Changing a nanobody's interface with a monooxygenase

The nanobody covers a mostly helical patch of the target, a monooxygenase, where valines and other nonpolar side chains lie alongside negatively charged glutamates. Every structure and outcome described here is a computed prediction, and none has been tested in the laboratory.

Target sequence: MHIQVINFGINVSQKDFVAEAEGVAPVFATMPGLIGKYWLGDEENGIYGGVYIWENKEACEAYKSGEVFSAVMTGMGFVDPTSKDFGVIESLTAMTT

Starting nanobody: EVQLVESGGGLVQPGGSLTLSCAASGFDMGFYIMAWYRQAPGKKRELVAFILSRLFQNYMDSVKGRFTISRDNAKNSVYLQMNSLRAEDTAVYYCAARLPGSDDRSWGQGTLVTVSS

Numbering runs sequentially along each chain, not by an antibody scheme. All substitutions are in the binder, and target residues are labelled as such.

At the start, the binder's CDR2 loop makes most of the contacts. S53, R54 and L55 hydrogen-bond to target E20, L52 and F56 meet the valines, F50 rests on target E67 and A71, and N58 bonds to target S70 and T74. In CDR3, R98 and R105 form salt bridges with target E67, and P100 touches target V27. This design is the first baseline, meaning the best design so far, on which each round is built.

Round 1 makes L55Y, N58D and P100I, and predicted binding is weaker. The model cannot place this variant reliably, so its contacts are unknown. Aspartate may be a poor stand-in for N58 near target S70 and T74, since its side chain cannot donate hydrogen bonds. The baseline stays.

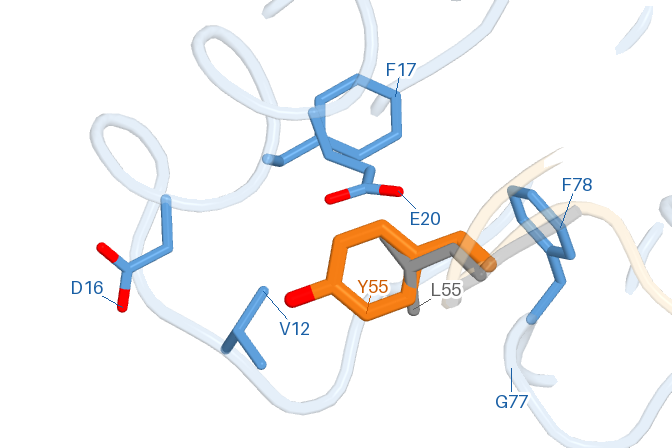
L55Y near target E20, G77 and F78, with the old side chain gray, the new one orange and target residues blue. The close-ups each come from a single predicted structure, whose polar contacts are dashed; a bond that most other predictions lack is treated as absent in the text.

Round 2 combines F50Y, R98K and D104E, and it outperforms the baseline in silico. Y50 still rests on target E67 and adds hydrogen bonds to target S70 and the backbone of target E67 and A71. K98 keeps the salt bridge, and position 104 stays clear of the target. Tyrosine's added hydroxyl is a plausible cause, though it is not tested alone. All three substitutions carry forward.

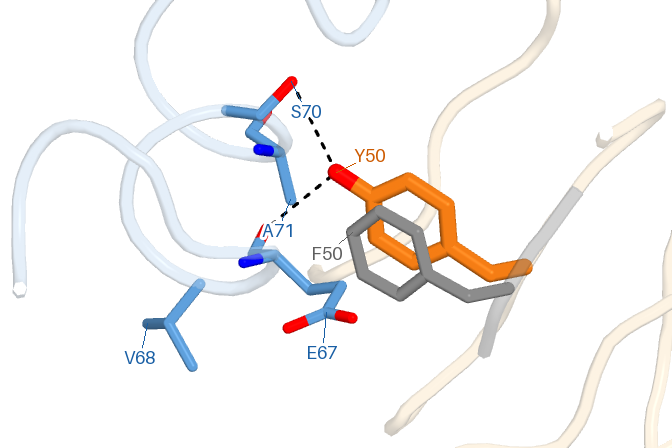
F50Y beside target E67, S70 and A71.

Round 3 tries I33N and R54H, and computed binding goes down sharply. N33 hydrogen-bonds to target E67 where isoleucine packed against it. H54 lacks arginine's salt bridge to target E20, and K98 loses its bridge to target E67. Poorer pairing with both glutamates may explain the drop, and neither substitution is kept.

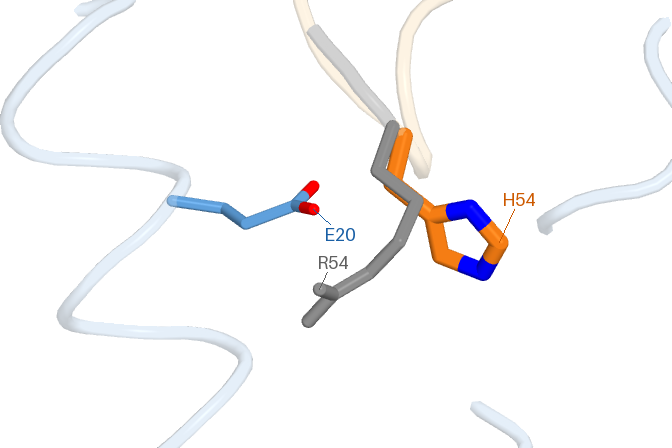
R54H beside target E20.

Round 4, with R54N and N58S, scores far below the baseline and is set aside. No dependable bound structure emerges. Neutral asparagine cannot form a salt bridge with target E20, and serine may be too short to replace N58's bonds to target S70 and T74.

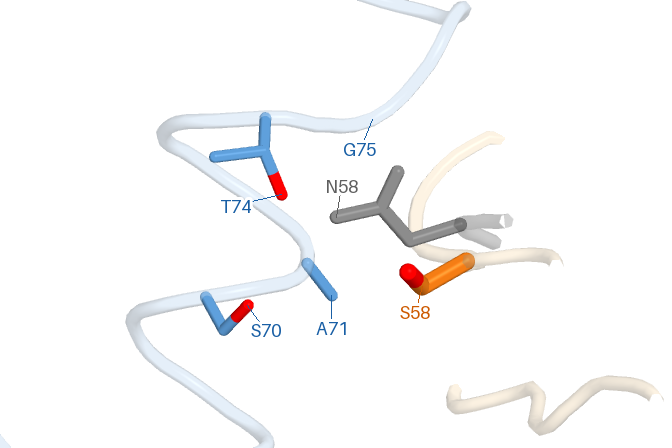
N58S near target S70, A71 and T74.

Round 5 brings Y50L, L52F and N58S, and the design is much less likely to bind, by the model. Its position on the target is uncertain. Leucine lacks Y50's hydroxyl, and phenylalanine might crowd target V24, but the effects cannot be separated. The baseline is unchanged.

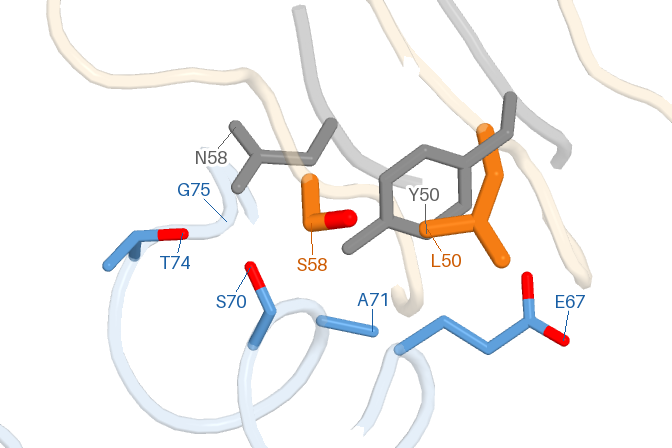
N58S and Y50L with target E67, S70, A71 and T74.

Round 6 pairs L52Y with S53N and underperforms in silico. Y52 stays against target V24 and adds a hydrogen bond to the backbone of target G23, while N53 engages target E20 more extensively than serine does. These added contacts do not explain the decline, and the pair is dropped.

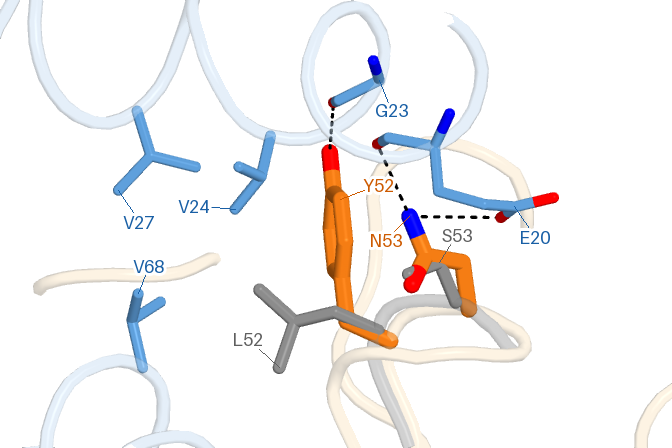
L52Y and S53N near target E20, G23 and V24.

Round 7 makes F56L alone, and computed binding goes up. Leucine keeps phenylalanine's contacts with target V24, V72 and F78 and adds target A71. Binder I33 and L52 now reach target V68, although S53 and K64 lose hydrogen bonds. The smaller, still hydrophobic side chain may let the surfaces settle together more closely. L56 joins the baseline.

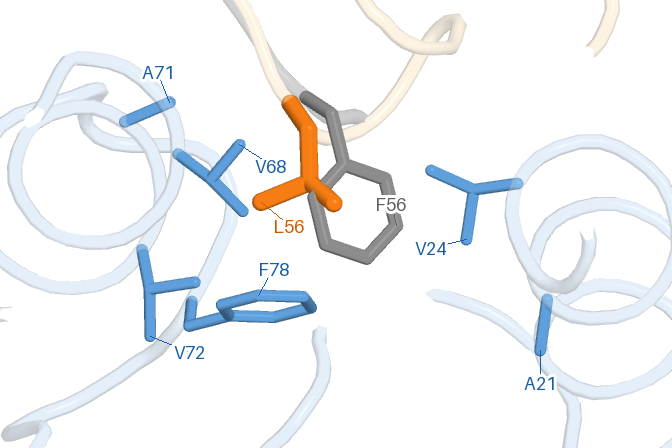
F56L among target V24, A71, V72 and F78.

Round 8 introduces F31L and R54P, and predicted binding is stronger. Position 31 shifts from target P26 and T30 to target P26 and V27. P54 still touches target E20 but gives up both the salt bridge and the backbone hydrogen bond, while S53 and the L55 backbone regain bonds to that glutamate. Proline restricts the backbone and may hold the loop in a helpful shape. Both substitutions are kept.

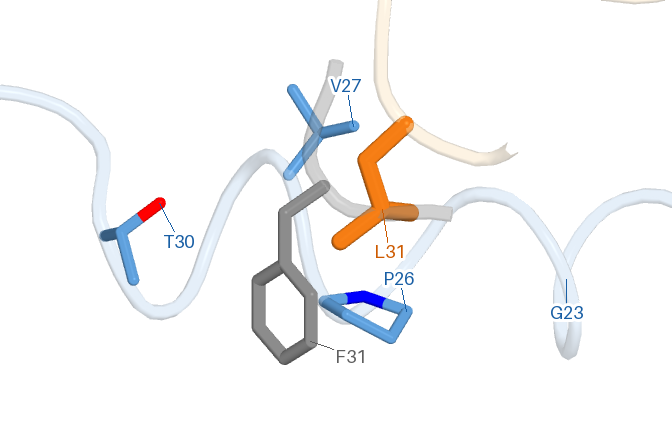
F31L near target P26, V27 and T30.

Round 9 tests I33Y and L55N, which score far below the baseline and are discarded. Both new side chains add hydrogen bonds, Y33 to the backbone of target V68 and N55 to target E20. However, N55 loses leucine's contacts with target V12 and G77, and L31, K98 and P100 each lose some packing. The polar gains apparently fail to make up for a looser fit.

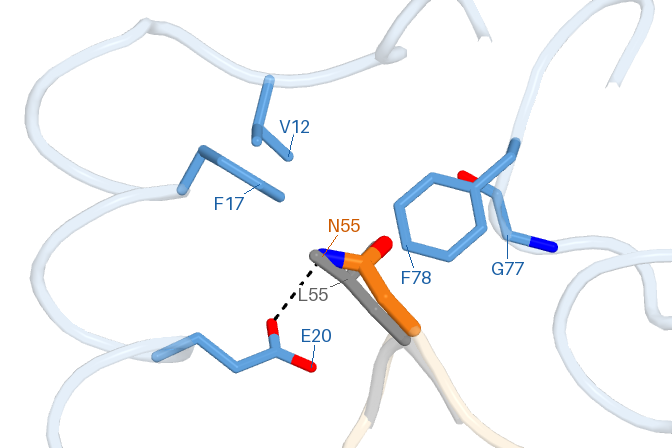
L55N with target V12, E20, G77 and F78.

Round 10 makes L52V and R105K, and predicted binding is much weaker. The shorter V52 touches target V68 instead of target V27, and K105 no longer pairs with target E67. S53 and L55 also lose their hydrogen bonds to target E20. Lysine preserves the charge but may lack arginine's reach here. The baseline holds.

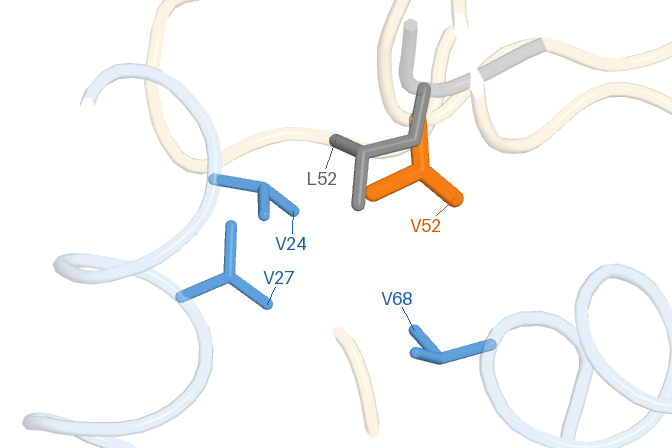
L52V among target V24, V27 and V68.

Round 11, with M29F and I33L, scores above the baseline and replaces it. Neither residue at position 29 makes lasting contact with the target, and L33 lies against target E67 just as isoleucine does. L52 gains a contact with target V68, but the contacts otherwise offer little explanation. A subtle reshaping of CDR1 is one possibility.

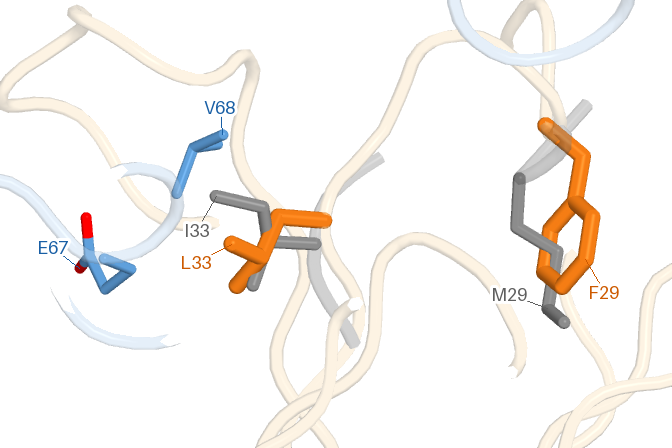
I33L and M29F, with target E67 and V68.

Round 12 combines Y32S, Y50F and L56I, and it underperforms by a wide margin in silico. Position 32 remains off the interface. F50 keeps the ring's packing but loses tyrosine's hydrogen bonds, I56 trades target A71 and V72 for target V68, and L31 leaves target P26 and V27. The result fits the gains in rounds 2 and 7 without singling out one cause. Nothing carries forward.

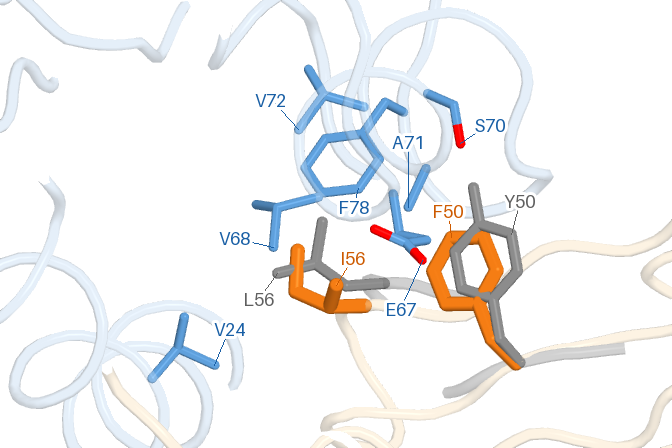
L56I and Y50F near target E67, V68, S70, A71 and V72.

Round 13 tries L33G and Q57I, and computed binding goes down. Position 57 only grazes the target in either form. Glycine removes the side chain that meets target E67, and Y50 loses its bonds to the target backbone, which suggests that L33 helps support its neighbours. The baseline is retained.

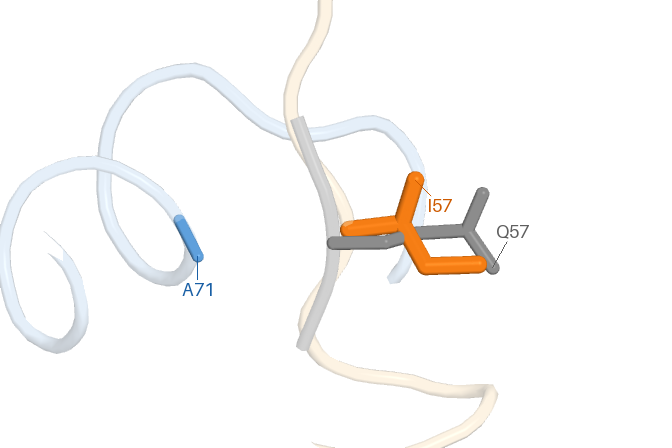
Q57I beside target A71.

Round 14 brings L52E, P54R and K98S, and the model finds the design far less likely to bind. It yields no trustworthy complex and is not kept. Glutamate would put a charge where leucine meets target V27 and V68, and serine cannot replace K98's salt bridge to target E67. R54 is present in earlier baselines, so it seems the least likely culprit.

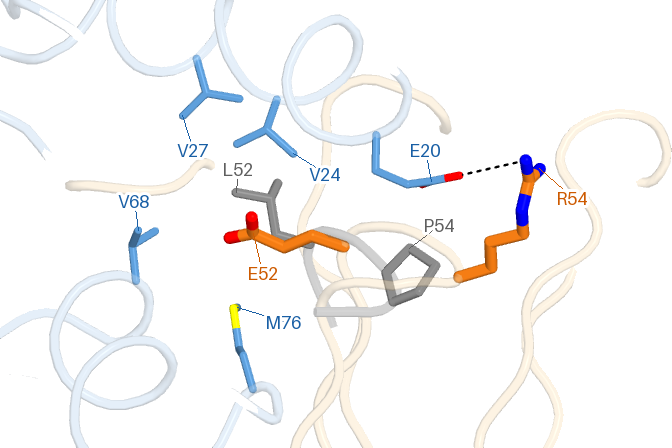
L52E and P54R near target E20, V27 and V68.

Round 15 pairs Y50Q with L56I and scores far below the baseline, which stands. The bound arrangement is unresolved. Glutamine can hydrogen-bond but has no ring to lay against target E67 and A71, and isoleucine branches closer to the backbone than leucine, which may spoil the fit.

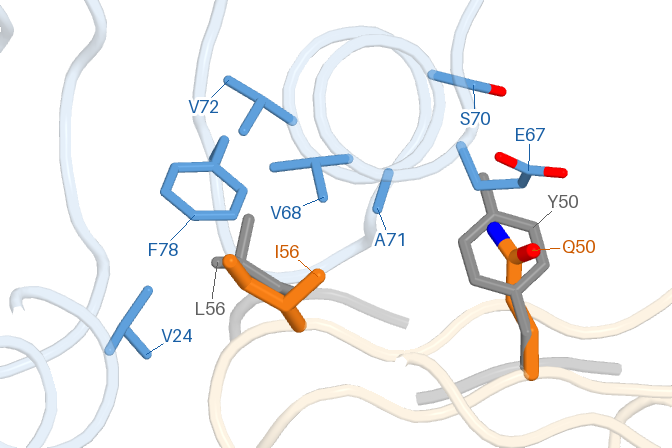
L56I and Y50Q with target V24, E67, A71 and V72.

Round 16 makes L33H, Q57Y and N58V, and predicted binding is far weaker, so the set is rejected. With no reliable placement, only chemistry offers clues: valine cannot reproduce N58's hydrogen bond to target T74, and the new rings may be hard to accommodate.

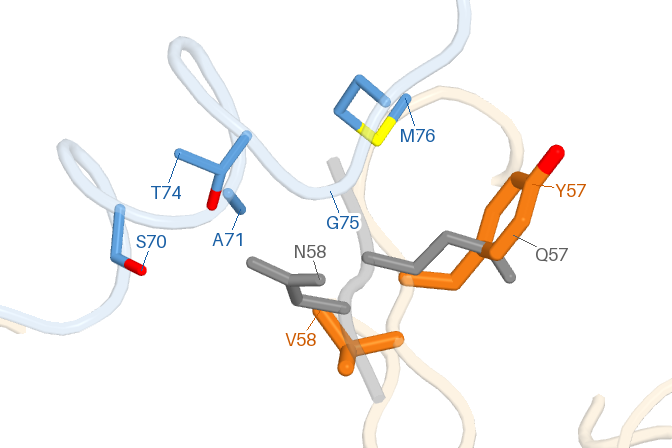
N58V and Q57Y near target A71, T74 and G75.

Round 17 introduces P54S and N58Q and underperforms in silico. Q58 keeps the bond to target T74, and S54 gains one to target E20. Yet S53 loses its own bond to that glutamate, and Y50 loses contact with target A71. A more flexible loop or a longer amide could be disturbing these neighbours. Neither substitution is adopted.

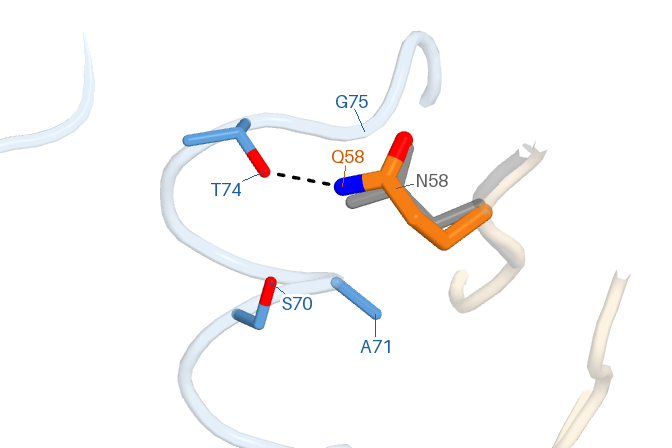
N58Q beside target S70, A71 and T74.

Round 18 tests L31M, L33Y and Q57V, and computed binding goes down steeply, leaving the baseline in place. The predicted complex is too uncertain to read contacts from. Tyrosine at position 33 also appears in round 9, hinting that it fits poorly beside target E67, though other substitutions accompany it both times.

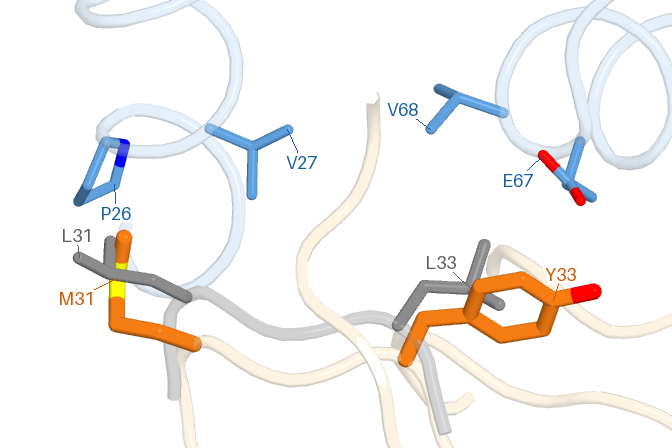
L31M and L33Y with target P26, V27, E67 and V68.

The best design overall comes from round 11, and its predicted binding is far stronger than that of the start, with a confidently modelled interface. It carries M29F, F31L, I33L, F50Y, R54P, F56L, R98K and D104E.

Final nanobody: EVQLVESGGGLVQPGGSLTLSCAASGFDFGLYLMAWYRQAPGKKRELVAYILSPLLQNYMDSVKGRFTISRDNAKNSVYLQMNSLRAEDTAVYYCAAKLPGSDERSWGQGTLVTVSS

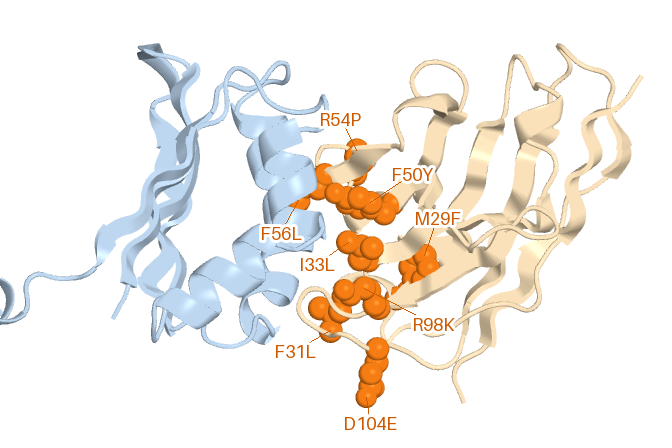
The whole final complex, with the target pale blue, the binder pale orange and side chains that differ from the start as orange spheres.

The predictions favor a binder that covers this target's nonpolar patch with medium-sized aliphatic side chains. Leucine at 56, against target V24, A71, V72 and F78, has the clearest support, because it alone is tested in isolation. Leucines at 31, 33, 52 and 55, together with P100, extend that packing.

Around it, the favored design places polar groups precisely. Y50 offers both a ring and a hydroxyl to the helix bearing target E67, S70 and A71, and N58 bonds to target T74. Positively charged K98 and R105 pair with target E67. Target E20 appears to need no opposite charge when S53 and the L55 backbone bond to it on either side of P54.

With the caution that these substitutions come in groups, the predictions argue against stripping the ring or hydroxyl from position 50, putting charge or an aromatic ring at 52, using isoleucine at 56, replacing L55 or N58, placing glycine or polar residues at 33, and losing the salt bridges to target E67. They also give little reason to chase extra hydrogen bonds at the expense of close packing.